# Antibody mutations at the surface of ParE

The target was the plasmid stabilization protein ParE from Mesorhizobium: MRHELTQPAERDIRDILRNSMQMFGPQQVRSYARIIERGLELVSEDPDRPGSIERDELAAGVRLLHLEIAARRRGGAAHCLYYMKGRLSDETIGVIVVRVLHERMEPRHRVIRALKNVARAKAGSPEIPDGDEPSSGPGSSFESS

The starting antibody Fv, with each chain numbered sequentially, was: VH: EVQLVESGGGLVKPGGSLKLSCTASGFIGLLSVDSWVRQTPEKRLEWVAFIKVSSGSTYYPDTVKGRFTISRDNAENTLYLQMSSLKSEDTAIYYCARIYARIEAYWGLGTTLTVSS VL: DIQMTQSPSSLSASLGGRVTITCKASQDIYDDLAWYQHKPGKGPRLLIHYAKFSAPGIPSRFSGSGSGRDYSFSISNLEPEDVATYYCLQEYSGFSFGAGTKLELK

Predicted complex (target, then binder):
Amino acid sequence: MRHELTQPAERDIRDILRNSMQMFGPQQVRSYARIIERGLELVSEDPDRPGSIERDELAAGVRLLHLEIAARRRGGAAHCLYYMKGRLSDETIGVIVVRVLHERMEPRHRVIRALKNVARAKAGSPEIPDGDEPSSGPGSSFESS
Amino acid sequence: EVQLVESGGGLVKPGGSLKLSCTASGFIGLLSVDSWVRQTPEKRLEWVAFIKVSSGSTYYPDTVKGRFTISRDNAENTLYLQMSSLKSEDTAIYYCARIYARIEAYWGLGTTLTVSS
Amino acid sequence: DIQMTQSPSSLSASLGGRVTITCKASQDIYDDLAWYQHKPGKGPRLLIHYAKFSAPGIPSRFSGSGSGRDYSFSISNLEPEDVATYYCLQEYSGFSFGAGTKLELK
């Protein structure tokens, strides 16, 4: 299956990698970028894969994959992919990565707002921002390889 | 190791069309951004198109929007720039580039486009 | 669109000397700034990424600093191979280059 990221998910990844550079330097940025890429591949290959978690209480069809699974190392990642199956921009069915959030972040409002922004973008309406909450947590819970 | 090679440059009359190609070899990550950058005769560098490898999303500055189209052929690991309605100010050396996670950058040697009557 | 104001437009300096180039962004870019070297007949070469970290294989005499909107790039112990044009690039929102600085040796 193909995947697409919401604009919030793209910003989440940018912020995670920028924070990793500032806290740990370029080797950690490279390593964590590979982990994120592996996570994206895993959910695209099998959206219902073992180790993923149903999170329908956030919105119908939403699932979670903890990036520690992609890292294949205990403590190797501190972020979660929130994703679902849906119609992509080319009208095919694929995986929509809704957010990439630190494991300590409360996902409900962040996931719901990102999904509303997808609907608003299709209607040509302005995006609703996240407010003051950070999209990624502090680097202290992020382990380097 | 990533290597990028541009081709397809040449002399075109105003209003004409041309398609540039960039053949890539080596690693491509999903967090890569592939792009076309041009150097004008005034030695300015201008970003003219980019495409995100993961999503296929494209971006253009207003100066080329509607006239230029970036695309990728994943099977051939090739980046394209379709240019139409060419103007004299489009005269430049065109480089393809691949930037991975803002920590690695790979550039070609460029291909020259001249737009002249 | 984020505008990058790079200065000076040209420099002339002695072998073994030191030069400094600055870029100012029209808004905060959160260290998403790179410094490039460009020589005729070659592709641009990444020197510094994330404002202050050297790219692989880049000599330590190339350095970057700054934050927010204000960034600086320095070359120490100038060598003949450093004759080139230097550009900053913001990568925070889209991509925008500074106008460039041409470096010549006396």

Nothing here was measured: every structure and every effect on binding came from a model.

## The heavy-chain CDR-H1 loop

Heavy Gly29Val was a large predicted loss for binding. The glycine had only grazed target Glu37, and valine made no lasting contact. The pose shifted: heavy Ile103 reached target Met21, but heavy Phe27 left target Arg34, and heavy Leu30 lost its backbone hydrogen bond to target Glu37 and its packing on Glu41. Valine, branched close to the backbone, may have strained the loop.

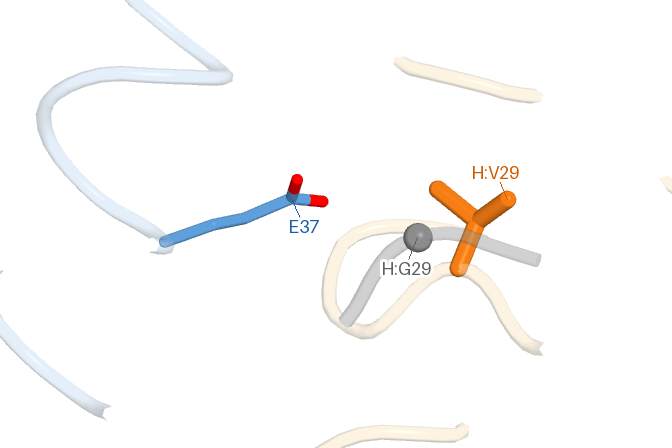
Heavy Gly29Val near target Glu37, with the old side chain gray, the new one orange and target residues blue. Here and below, any dashes link polar atoms that lie close in one sampled model; some don't hold up in repeat predictions, and the text doesn't count them.

From what the model said, heavy Leu30Arg likely diminished binding sharply. Leucine had lain against target Glu37 and Glu41, and a positive charge might seem a natural partner for those acids. Yet the variant could not be placed reliably, so its contacts were unknown. The starting design stayed the current lead.

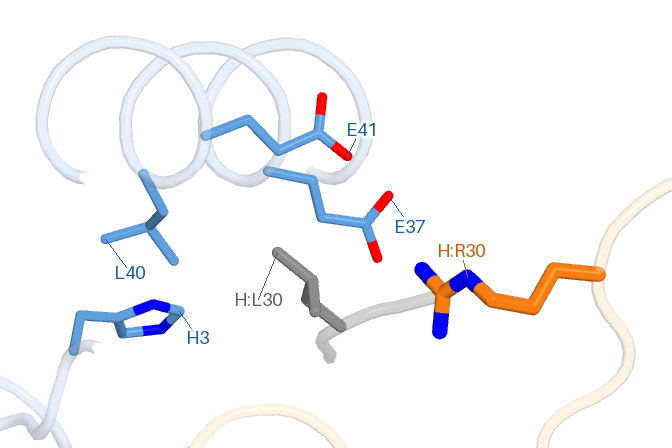
Heavy Leu30Arg, laid onto the earlier pose, with target His3, Glu37, Leu40 and Glu41.

Looking at heavy Leu30Lys with light Tyr50His, the predicted verdict was strongly unfavorable. The mutations removed the same leucine and a CDR-L2 ring that had rested on target Arg18 and Met21. Again no trustworthy pose emerged. Lysine echoed the arginine result, but the blame could not be divided.

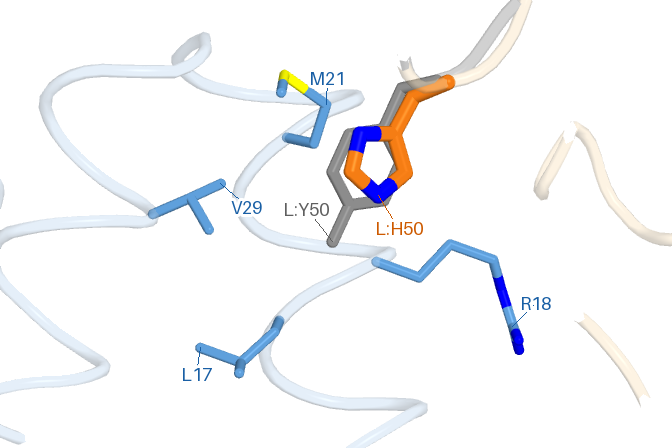
Light Tyr50His, laid onto the earlier pose, with target Leu17, Arg18, Met21 and Val29.

## CDR-H2, CDR-H1 and their light-chain partners

Heavy Ser54Asn with light Gly94Leu was a computed gain for binding. In CDR-H2, serine had just brushed target His3 and Leu5, whereas the larger asparagine packed against Leu5. Heavy Leu30 also traded target Glu41 for His3. Light position 94, in CDR-L3, had no stable contact before or after. Neither mutation was tested alone, and both went forward in what became the current lead.

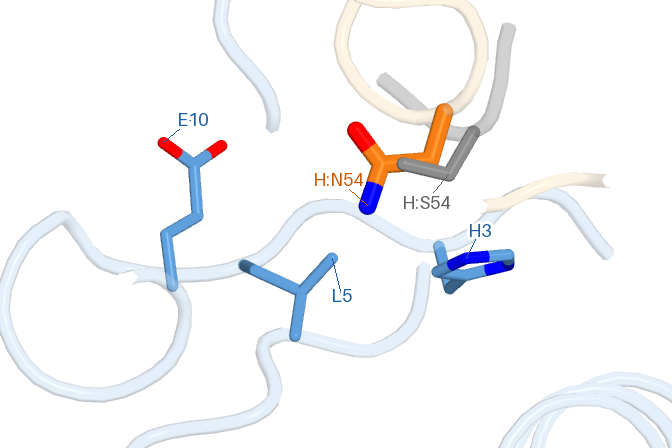
Heavy Ser54Asn with target His3, Leu5 and Glu10.

By the model's account, heavy Leu30Phe with light Asp32Glu likely weakened binding. Phenylalanine kept leucine's contacts and added target Glu41. In CDR-L1, glutamate formed salt bridges with target Arg14 and Arg18, where aspartate had reached only Arg18. But heavy Leu31 lost target Ile36, so the added contacts may have come at the expense of hydrophobic fit next door.

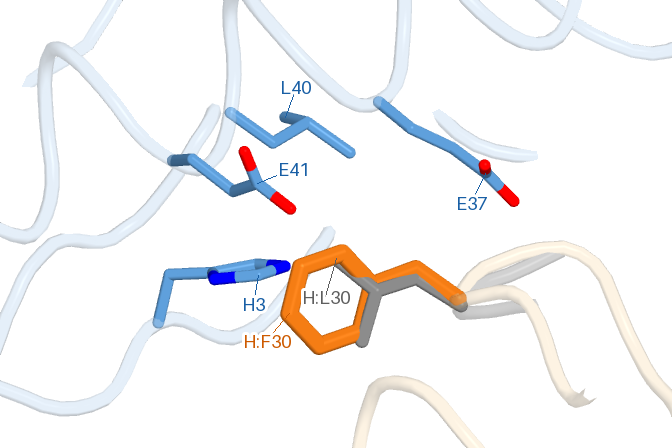
Heavy Leu30Phe with target His3, Glu37, Leu40 and Glu41.

For heavy Tyr59Arg, the modelled verdict on binding was unfavorable. This CDR-H2 tyrosine had scarcely met target Gln7, and arginine found no steady partner. Meanwhile heavy Leu30 came off target His3, and heavy Asn54 off target Leu5. The ring may have been supporting the loops that made those contacts.

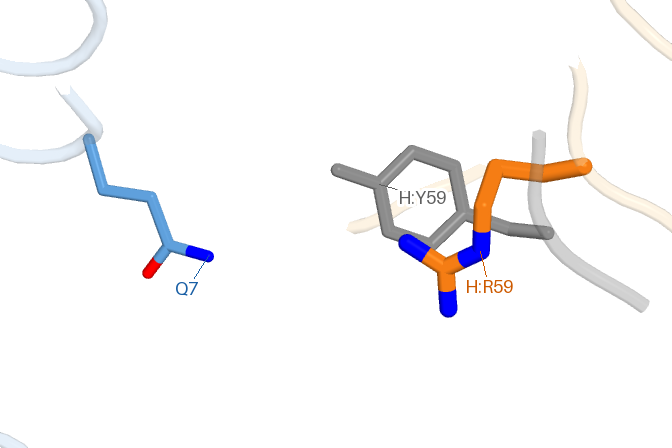
Heavy Tyr59Arg near target Gln7.

Heavy Leu30Phe with heavy Leu31Ile was a predicted loss. Phenylalanine reproduced leucine's contacts, and isoleucine added target Leu17 to the existing patch of Ile13, Ala33, Ile36 and Glu37. Heavy Lys52, however, stopped packing on target Glu10. The contacts offered little explanation, though both variants carrying heavy Phe30 had now fallen short.

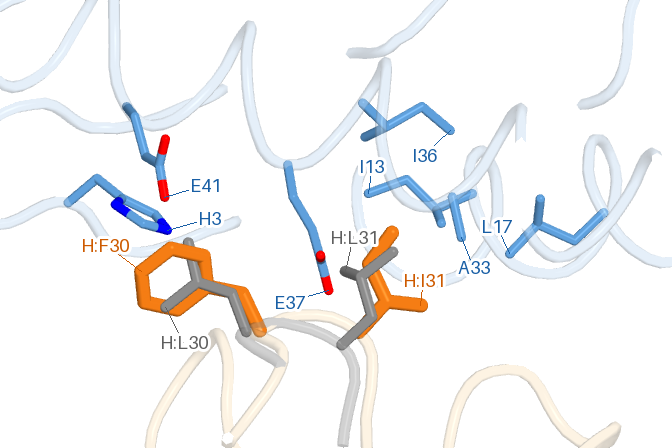
Heavy Leu31Ile and Leu30Phe with target His3, Ile13, Leu17, Ala33, Ile36, Glu37 and Glu41.

The model suggested that heavy Leu30Tyr with light Asp32Gln greatly diminished binding. Tyrosine reached target Leu40, but uncharged glutamine gave up the salt bridge to target Arg18. The pose moved, costing heavy Leu31 its contact with target Ile36, heavy Lys52 its packing on target Glu10, and heavy Tyr100 its hydrogen bond to target Glu37. Bulk, lost charge or both could have been responsible.

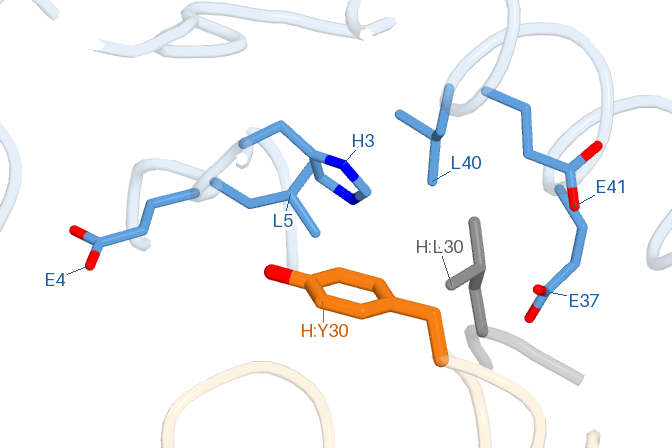
Heavy Leu30Tyr with target His3, Glu4, Leu5, Glu37, Leu40 and Glu41.

## The light-chain CDR-L1 loop

Looking at light Asp32Glu alone, the predicted verdict was neutral, and the current lead kept aspartate. The longer acid preserved the salt bridge to target Arg18 and packed along Arg14 and Arg18. Either length apparently served, which pointed to heavy Leu30Phe, alone or in combination, as the trouble in their earlier pairing.

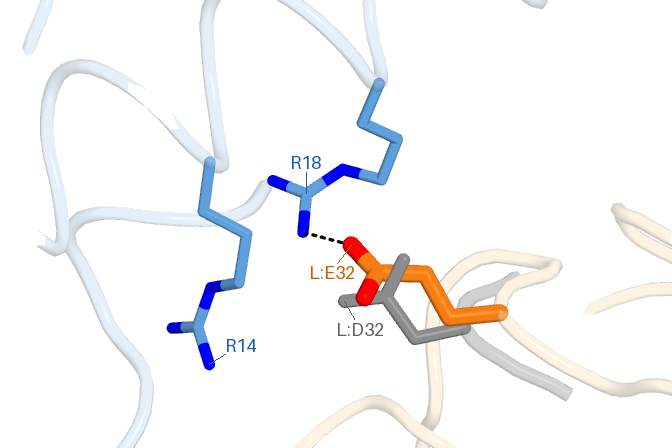
Light Asp32Glu with target Arg14 and Arg18.

Light Tyr30Arg was a predicted gain for binding and joined the current lead. Tyrosine had packed against target Arg18; with arginine, that contact became a hydrogen bond involving the backbone. Heavy Leu30 lost target His3. The new bond may have helped, though charge alone would not have recommended one arginine beside another.

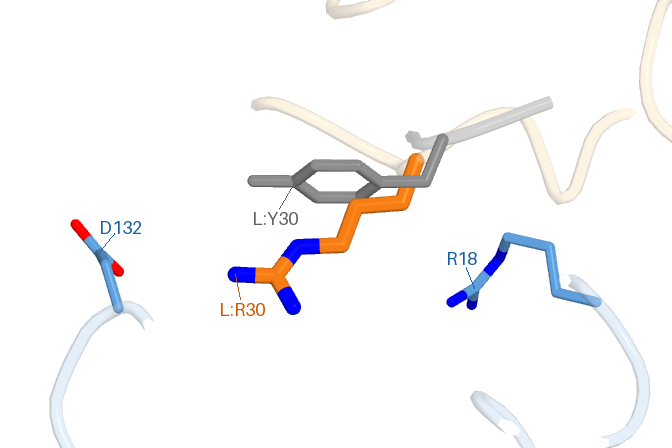
Light Tyr30Arg with target Arg18 and Asp132.

## The heavy-chain CDR-H1 and CDR-H3 loops

From what the model said, heavy Gly29Arg likely had little effect on binding, and it was not kept. Arginine went beyond glycine's faint touch to pack on target Arg34 and Glu37, at the price of a like charge near Arg34. Heavy Leu30 regained target His3, while heavy Phe27 lost target Arg34 and heavy Tyr100 lost target Ala33. The changes seemed to cancel, and valine's earlier problem looked more like shape than size.

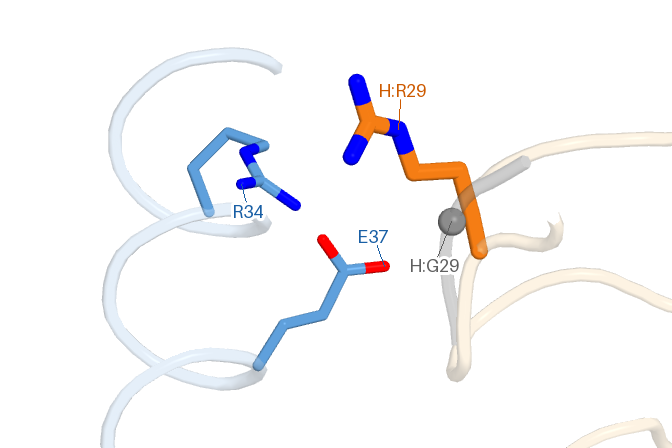
Heavy Gly29Arg with target Arg34 and Glu37.

For heavy Ala101Val, the computed verdict on binding was favorable. This CDR-H3 alanine had hovered at the edge of contact with target Leu17, Val29 and Ala33. Valine packed against Leu17 and Ala33, plausibly filling a small hydrophobic gap between helices. Light Arg30 also gained packing on target Arg18. This variant became the current lead.

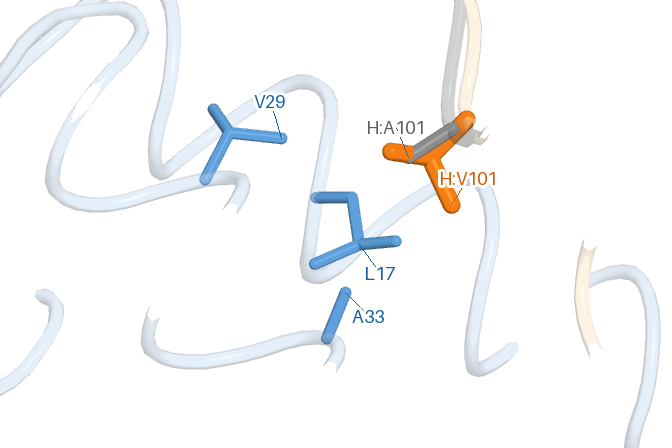
Heavy Ala101Val with target Leu17, Val29 and Ala33.

Heavy Glu104Leu was a large predicted loss. Glutamate had formed a salt bridge with target Arg30, which leucine could not replace, and the model found no dependable pose. That charge pair probably helped anchor CDR-H3.

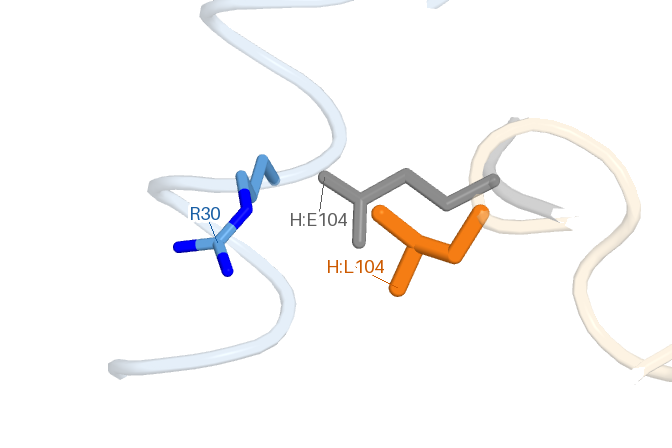
Heavy Glu104Leu, laid onto the earlier pose, with target Arg30.

## The light chain around target Arg18

According to the model, light Arg30Thr likely left binding about unchanged. In the current lead, arginine had a salt bridge to target Asp15 but sat near the like charges of Arg14 and Arg18. Threonine shed both the attraction and the repulsion, while still packing on and hydrogen bonding to Arg18. That shared bond, more than charge, may have been what this position offered. Arginine stayed.

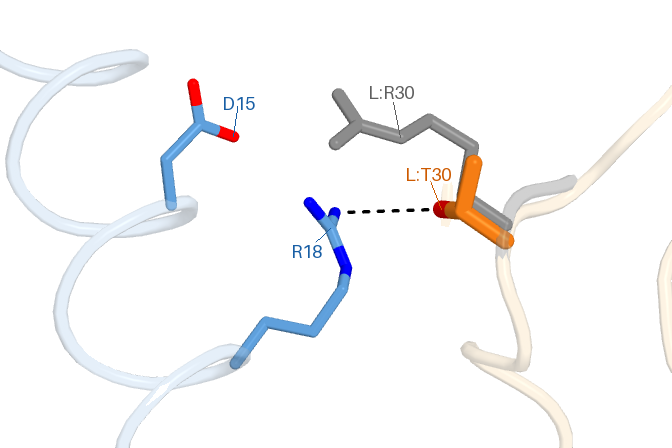
Light Arg30Thr with target Asp15 and Arg18.

Looking at light Tyr50Arg, the predicted verdict was unfavorable, and tyrosine was retained. Arginine still touched target Met21, but replaced the ring's packing on target Arg18 with a nearby positive charge. Light Arg30 no longer sat close to target Arg14, a relief that apparently did not compensate.

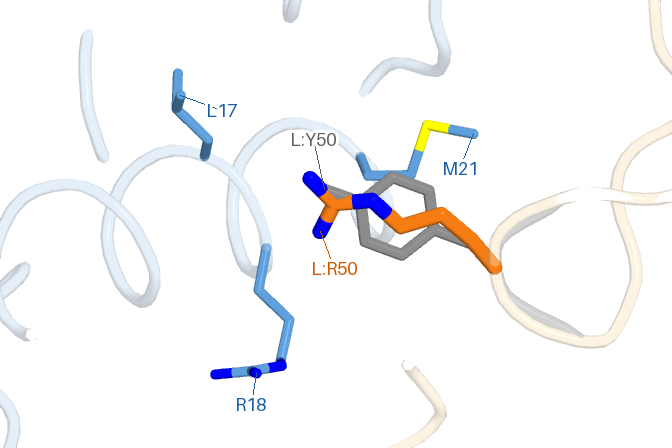
Light Tyr50Arg with target Leu17, Arg18 and Met21.

## The whole interface

The best design carried heavy Ser54Asn and Ala101Val with light Tyr30Arg and Gly94Leu. It was predicted to bind far better than the start, with a confidently modelled interface. Neither heavy Asn54 nor light Leu94 showed a firm contact there, so that pair's benefit remained unexplained.

Its sequence was: VH: EVQLVESGGGLVKPGGSLKLSCTASGFIGLLSVDSWVRQTPEKRLEWVAFIKVNSGSTYYPDTVKGRFTISRDNAENTLYLQMSSLKSEDTAIYYCARIYVRIEAYWGLGTTLTVSS VL: DIQMTQSPSSLSASLGGRVTITCKASQDIRDDLAWYQHKPGKGPRLLIHYAKFSAPGIPSRFSGSGSGRDYSFSISNLEPEDVATYYCLQEYSLFSFGAGTKLELK

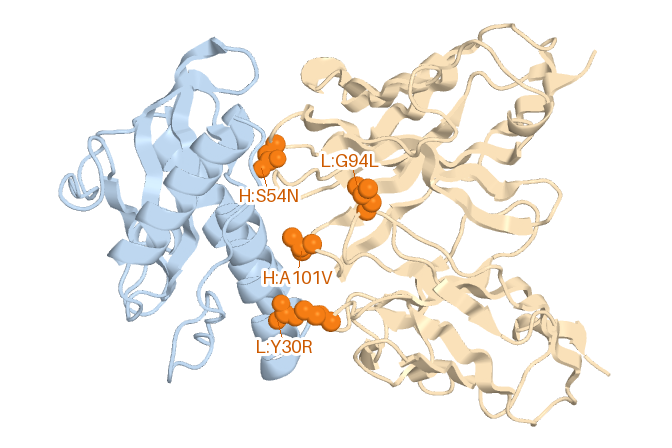
The whole final complex, with the target pale blue, the binder pale orange and side chains that differ from the start as orange spheres.

The predictions favored compact hydrophobic side chains against the target's helices: heavy Leu31 on Ile13 and Ala33, heavy Val101 on Leu17 and Ala33, and heavy Ile103 on Pro26, Val29 and Arg30. Target Glu37 took hydrogen bonds from heavy Leu30, Leu31 and Tyr100, while light His49, Tyr50 and Phe53 covered target Met21.

Around that packing, they favored acids at heavy 104 and light 32, facing target Arg30 and Arg18, and the design kept heavy Lys52 opposite target Glu10. At light 30, arginine or threonine served, each hydrogen bonding to target Arg18.

They argued against valine at heavy 29, arginine at heavy 59 or light 50, and removing the acid at heavy 104. At heavy 30, every variant with a basic or aromatic residue fared worse than its leucine counterpart, although most carried a second mutation. For this target, the model favored filling a small gap while leaving the existing hydrogen bonds and salt bridges in place.